Researcher: The target is the phycobilisome degradation protein NblA from Oscillatoriales: MSASHRSSESTIGELTEKILNSRRISRQDQSQLMRLLCGSYVGEREQDLVDKIYQGLHMGLIKVVD

The starting binder is a nanobody of 119 residues: QVQLQESGGGLVQPGGSLRLSCAASGFTVSDYDMSWVRQAPGEGREWVSSIMWDDDTTYYADSVKGRFTIARDNVKNTLYLLMDSLKSDDTAVYYCARLNFYRSSLLSWGQGTQVTVSS

Co-folded model of the target and the binder:
């Protein structure tokens, strides 16, 4: 299955998986996450991933880094 | 029941300033990541600014950096967007949004307030 690549922007799915796998969210990641969440429709799968990120942040399992 | 009510929009000349307000009820604004989003006619939604729940870190879209300031007043439970140096490209309906942690909706939105920048 071919994928369409766009500019340097990450998809919401790619960004959320990166954060969950690394357990790190940079300030650049926070800014990009806000842009993507507010700028387009987010499907249920991506909503679940965002929920996991915020649960991890609240529990201290995901660390905000510079 | 979560409610967001935007106000403070209007007609302003280029270079002018405006302060938008978003009165919140049913939740405490400092407990959530809060955002401003705008939508011009015939355009998709454009993220403008966010303030983070845990440390009040603020973020801005490149198109508004240095001109807009997001802030909140926890006593009034109100989110603000202070807009300076307005340009015609800033013309849009501005919405206040709360990032939710549950499945029925990722964001809660207000009804919006119109900002029109024209001479």
């Amino acid at each position: 299955m071919s994928a369409s690549h766009r500019s340097s922007e990450s998809t919401i799915g790619e960004l959320t998986e990166k954060i969950l796998n690394s357990r790190r969210i940079s300030r650049q990641d926070q800014s990009q996450l806000m842009r993507l969440l507010c700028g387009s429709y987010v499907g249920e799968r991506e909503q679940d991933l965002v929920d996991k990120i915020y649960q991890g942040l609240h529990m201290g399992l995901i660390k905000v880094v510079d | 029941q979560v409610q967001l009510q935007e106000s403070g929009g209007g007609l302003v000349q280029p270079g002018g300033s405006l302060r938008l307000s978003c009165a919140a009820s049913g939740f405490t604004v400092s407990d959530y990541d809060m955002s401003w989003v705008r939508q011009a006619p015939g355009e998709g939604r454009e993220w403008v600014s966010s303030i983070m729940w845990d440390d009040d870190t603020t973020y801005y879209a490149d198109s508004v950096k240095g001109r807009f300031t997001i802030a909140r007043d926890n006593v009034k439970n109100t989110l603000y967007l202070l807009m300076d140096s307005l340009k015609s490209d800033d013309t849009a309906v501005y919405y206040c949004a709360r990032l939710n942690f549950y499945r029925s909706s990722l964001l809660s939105w207000g009804q919006g307030t119109q900002v029109t920048v024209s001479s």

Where do they meet?

Modeller: On a mostly helical face of the target. Numbering each chain sequentially, without an antibody scheme, the binder's framework residues V37 and W47 cover target C38. CDR2 lies over target R27, Q30, S31 and M34, CDR1 hydrogen-bonds to target Y54, and CDR3 reaches target L37, Y54 and H58, among others. The structures and every shift in binding are computed, with no measurement behind them.

Researcher: Each step is compared with the baseline, the best design so far. What does L107Y do?

Modeller: Binder L107, in CDR3, only grazes target L37 and C38. Tyrosine is inferior by the score, so leucine stays. The ring does settle against both residues, and the cost may come from bringing a polar hydroxyl to a nonpolar patch.

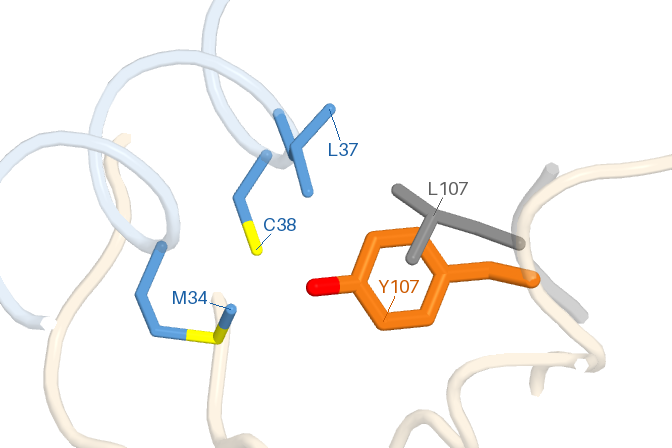
L107Y is shown with the old side chain in gray, the new one in orange, and target M34, L37 and C38 in blue. Throughout, dashed lines are the polar contacts of just the one model drawn; some don't hold up in repeat predictions, and the text doesn't count them.

Researcher: What about M52F with W53L, both in CDR2?

Modeller: Binder M52 rests on target Q30 and M34, and binder W53 on target H58. The pair brings a large predicted loss, with no reliable placement of the binder. A rigid ring may fit poorly where methionine bends, or leucine may fall short of the histidine.

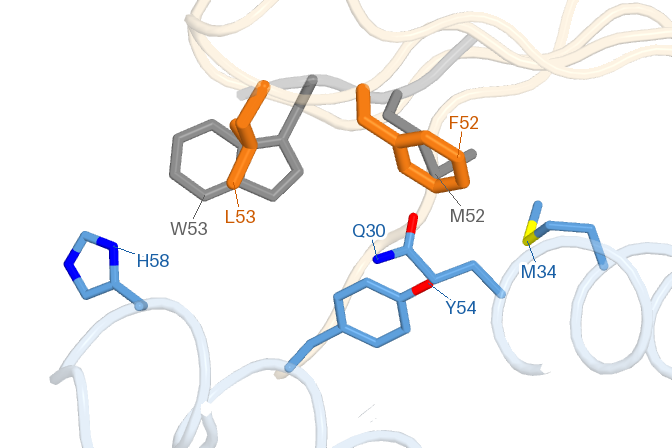
M52F and W53L appear with target Q30, M34, Y54 and H58.

Researcher: And S50Y together with L107N?

Modeller: Binder S50, in CDR2, sits against target M34, while binder L107 brushes target L37 and C38. This variant is far inferior by the score, and its binding geometry is uncertain. Tyrosine could crowd the methionine, and asparagine seems a poor partner for a nonpolar patch, but the effects cannot be separated.

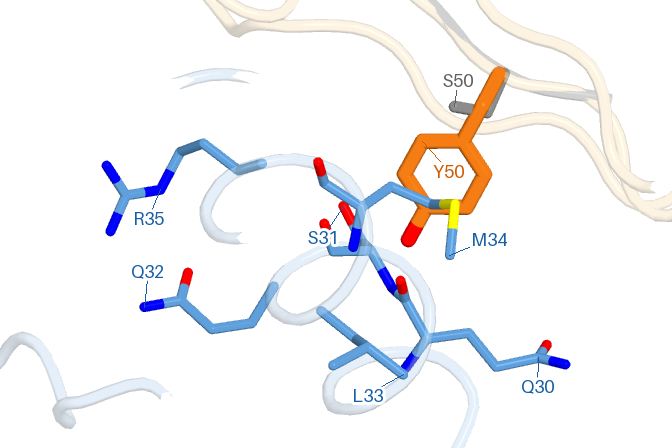
S50Y is laid onto the baseline pose, beside target residues Q30 through R35.

Researcher: Suppose the changes are S35N and S50D.

Modeller: Binder S35, in CDR1, lightly touches target M34 and C38, and binder S50 contacts that same methionine. The predicted loss is large, and no trustworthy complex emerges. Both serines give way to bigger polar groups, one of them charged, which may be costly to bury beside these sulfur-containing side chains.

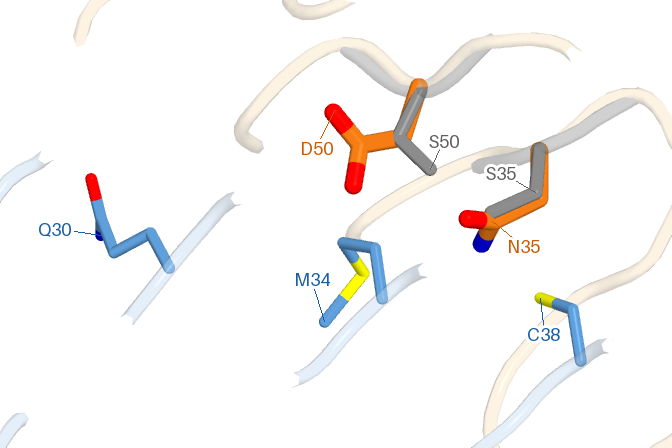
S50D and S35N are overlaid on the baseline pose with target Q30, M34 and C38.

Researcher: How does S50Y fare alongside Y59F?

Modeller: Binder S50 meets target M34. Binder Y59, also in CDR2, lies across target R27, Q30 and S31 and hydrogen-bonds to Q30. By the score, the result is far inferior. There is no dependable structure to inspect, though added bulk at 50 and the missing hydroxyl at 59 are both plausible causes.

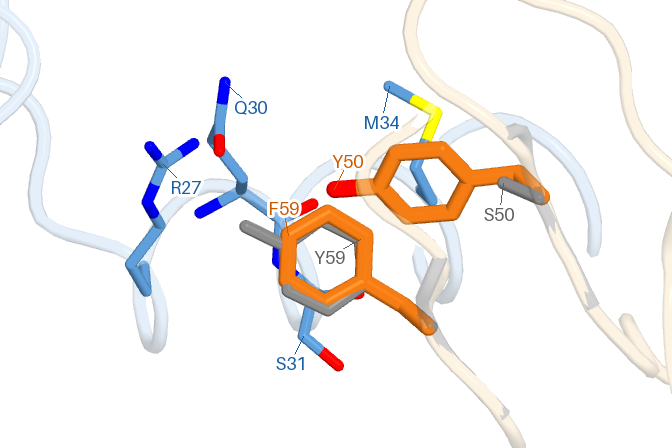
Y59F and S50Y are placed on the baseline pose near target R27, Q30, S31 and M34.

Researcher: What happens with M52N alone?

Modeller: It replaces the methionine that leans on target Q30 and M34, and gives a large predicted loss. The binder cannot be positioned with confidence. Asparagine is shorter and more polar, so it probably cannot supply the same nonpolar contact with target M34.

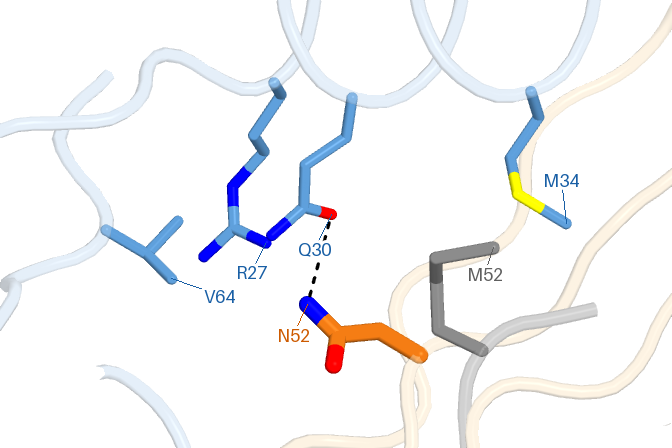
M52N is drawn with target R27, Q30, M34 and V64.

Researcher: And L99W, in CDR3?

Modeller: Binder L99 nestles against target L37 and Y54. Tryptophan is far inferior by the score and leaves the docking unresolved. Both side chains are hydrophobic, which suggests that the trouble is size or shape: the broad indole may not fit the space that leucine fills.

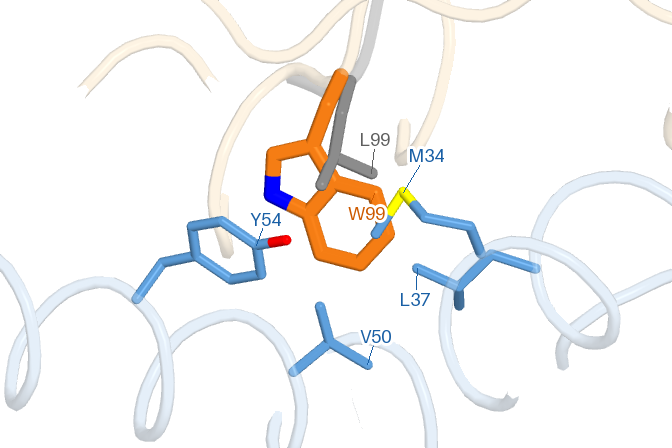
L99W is superimposed on the baseline pose among target M34, L37, V50 and Y54.

Researcher: What does Y59Q do?

Modeller: It removes the tyrosine that spans target R27, Q30 and S31 and bonds to Q30. A large predicted loss follows, without a reliable bound arrangement. Glutamine can also form hydrogen bonds, so the ring's flat surface, or the way it holds its hydroxyl, probably matters. The starting design is still the baseline.

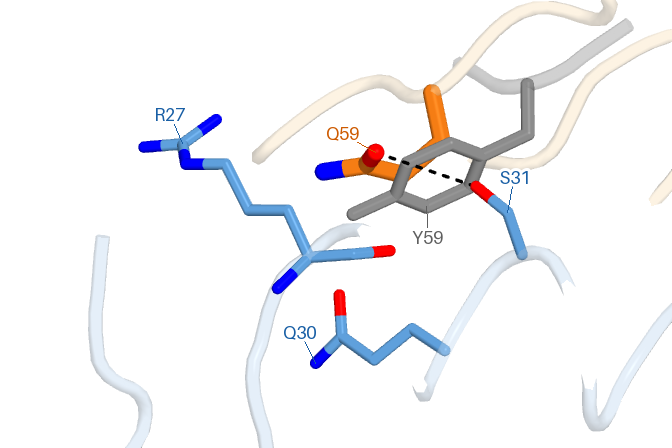
Y59Q is shown beside target R27, Q30 and S31.

Researcher: How about T57P with S104Q?

Modeller: Binder T57, in CDR2, just reaches target R27, and binder S104, in CDR3, has no lasting contact with the target. The pair is superior by the score, and both changes enter the baseline. Proline grazes target Q30, while glutamine finds no steady partner, so the contacts do not explain the gain. Proline might stiffen CDR2, but neither change can be credited alone.

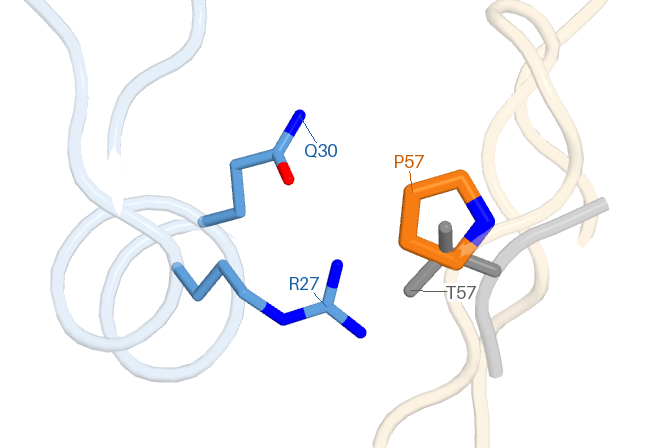
T57P appears next to target R27 and Q30.

Researcher: From there, what do T58Q and R103V give?

Modeller: Binder T58, in CDR2, has no consistent target contact. Binder R103, in CDR3, forms a salt bridge with target D48 in the starting design, but in this baseline only skims target D51. The step is a large predicted loss. Glutamine likewise has no steady contact and valine still skims D51, while binder L106 loses its contact with target L37. Removing a positive charge near acidic residues could contribute, as could a shift in CDR3.

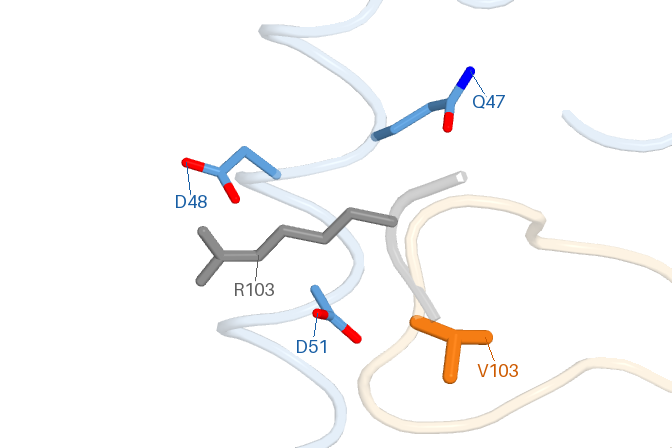
R103V is drawn with target Q47, D48 and D51.

Researcher: What about L107F?

Modeller: In this baseline, binder L107 rests against target C38. Phenylalanine yields a predicted gain and is carried forward. Its ring covers both target L37 and C38. Tyrosine reaches the same pair in the starting design yet is inferior by the score, so the patch seems to prefer a ring without a hydroxyl, although the two backgrounds differ.

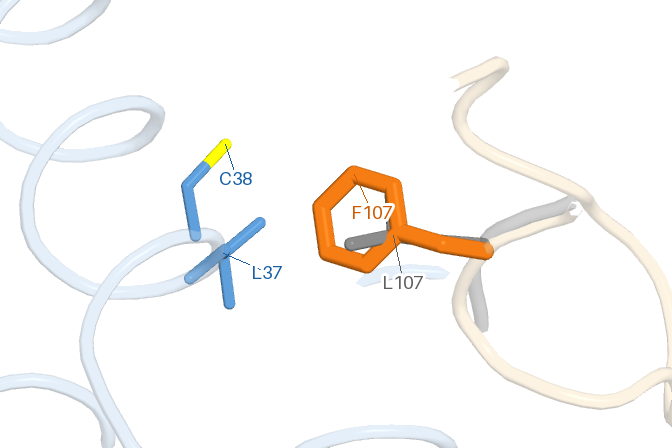
L107F is shown against target L37 and C38.

Researcher: And Y59T?

Modeller: Binder Y59 still covers target R27, Q30 and S31, with its hydrogen bond to Q30. Threonine is far inferior by the score. It makes only glancing contact with the three, and the bond is gone. Binder W47 picks up target S31, but binder S50 and M52 lose their packing against target M34, as does binder L99 against target L37. The tyrosine may therefore help seat the wider interface.

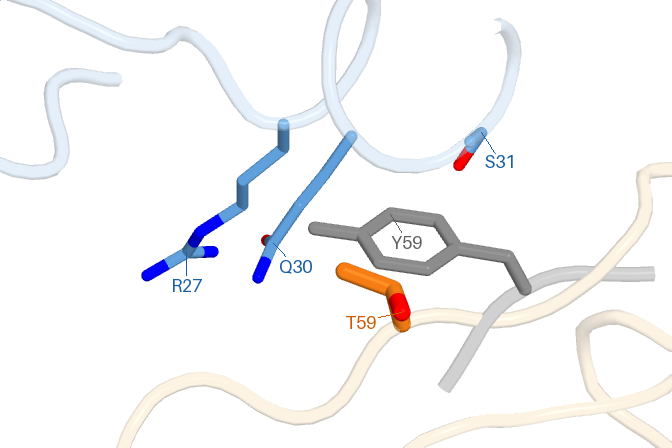
Y59T appears with target R27, Q30 and S31.

Researcher: What comes of S50V with M52L?

Modeller: Both original binder residues press on target M34, and M52 also meets target Q30. The predicted loss is large, with no convincing placement of the binder. The replacements are nonpolar, so hydrophobicity alone seems insufficient. Their branched shapes may fit around the target methionine less well than a small serine and a flexible, unbranched chain.

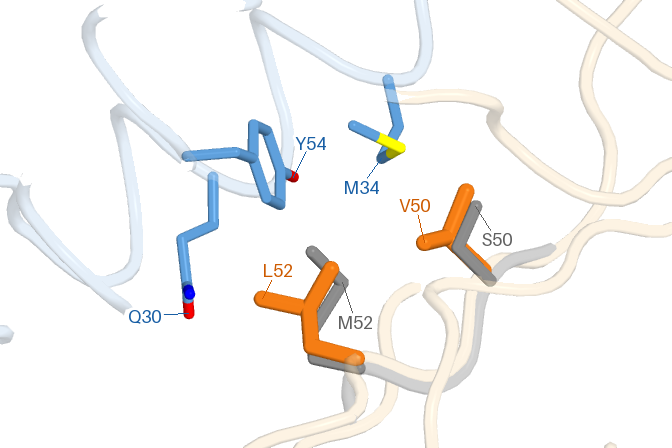
M52L and S50V are laid onto the baseline pose with target Q30, M34 and Y54.

Researcher: How does Y59Q behave on the present baseline?

Modeller: The tyrosine has the same partners as before, target R27, Q30 and S31. Once again glutamine is far inferior by the score, and the complex is uncertain. The changes kept at binder positions 57, 104 and 107 evidently do not make up for removing this side chain.

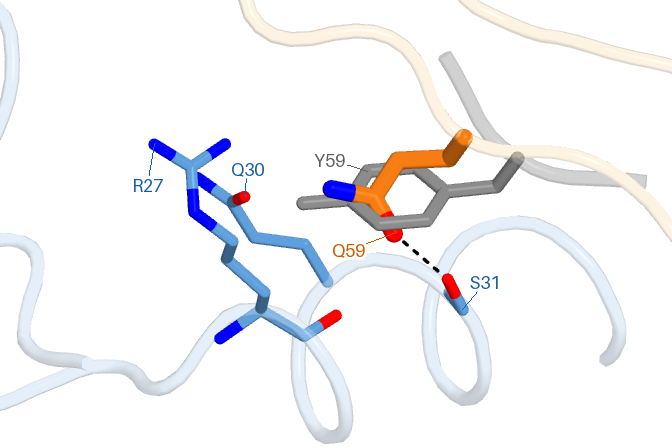
Y59Q is drawn near target R27, Q30 and S31.

Researcher: What does F101P do in CDR3?

Modeller: Binder F101 lies against target Y54 and H58. Proline is superior by the score and joins the baseline. It keeps only the Y54 contact, but neighbouring binder Y102 now rests on target Y54 and hydrogen-bonds to its backbone. Binder L99 also trades target L37 for M34. Proline restricts the backbone, so it may shape the loop in a way that presents Y102 better.

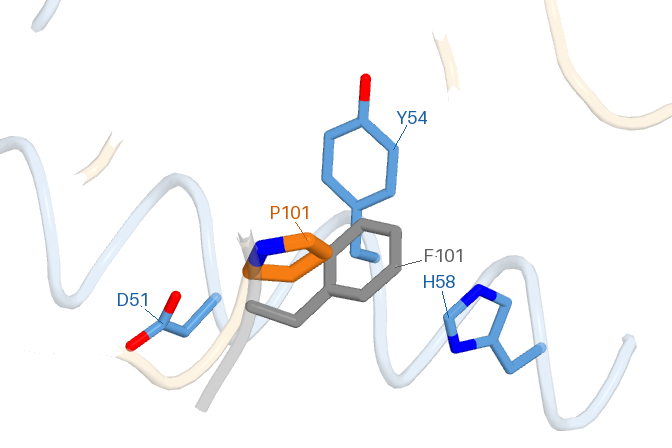
F101P is shown with target D51, Y54 and H58.

Researcher: And F107V?

Modeller: Binder F107 covers target L37 and C38. Valine gives a predicted loss, so phenylalanine stays. The smaller side chain only brushes L37, and binder L99 switches from target M34 back to L37. Valine is probably too short to span the patch.

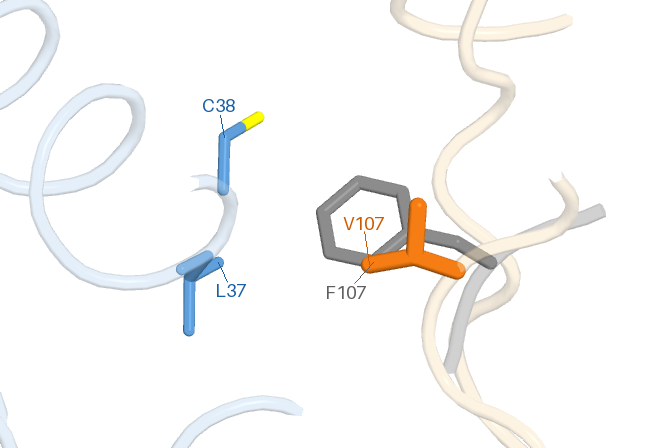
F107V appears beside target L37 and C38.

Researcher: What about D33I with F107L?

Modeller: Binder D33, in CDR1, touches target Y54 and hydrogen-bonds to it, while binder F107 sits on target L37 and C38. The combination is far inferior by the score, has no reliable docked structure and is not kept. Isoleucine's side chain cannot make that bond, and leucine undoes an earlier predicted gain, so both may contribute.

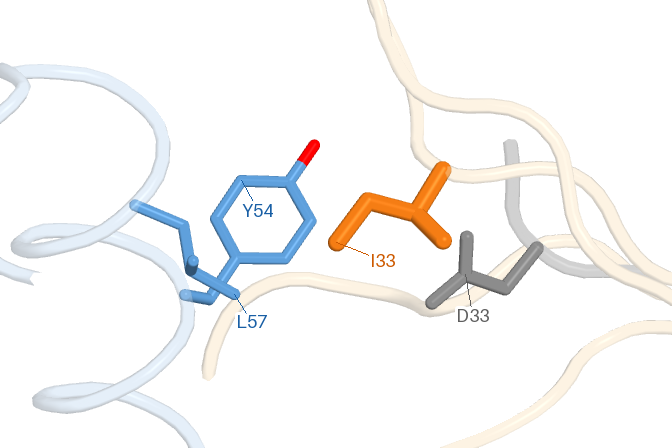
D33I is drawn with target Y54 and L57.

Researcher: Which design ranks highest overall?

Modeller: The one carrying T57P, F101P, S104Q and L107F: QVQLQESGGGLVQPGGSLRLSCAASGFTVSDYDMSWVRQAPGEGREWVSSIMWDDDPTYYADSVKGRFTIARDNVKNTLYLLMDSLKSDDTAVYYCARLNPYRQSLFSWGQGTQVTVSS

It is far superior to the start by the score, and its interface is predicted with confidence. In it, binder Y102 lies against target D51, Y54, Q55 and H58 and hydrogen-bonds with them, largely through backbone atoms.

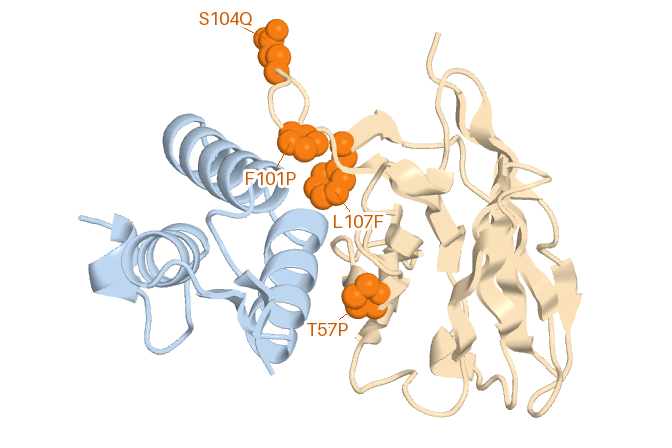
The whole final complex has the target in pale blue, the binder in pale orange, and side chains that differ from the start as orange spheres.

Researcher: So what does this target want from a binder?

Modeller: The predictions favor closely fitted, mostly nonpolar cover over target M34, L37 and C38. On the binder, that means a small serine at 50, a flexible methionine at 52, leucine at 99 and phenylalanine at 107, alongside V37, W47 and L106, which are never varied. The case for serine is less direct, because position 50 changes only in pairs.

Around that patch, they favor aromatic side chains that also hydrogen-bond: binder Y59 at target Q30, and binder Y102 along the helix bearing target Y54, apparently helped by proline at 101. Binder D33, W53 and R103 are reasonable to keep, as are P57 and Q104, though none is changed in isolation.

On the binder, the predictions argue against glutamine or threonine at 59, asparagine at 52, tryptophan at 99, tyrosine or valine at 107 and, less certainly, added bulk or charge at 50.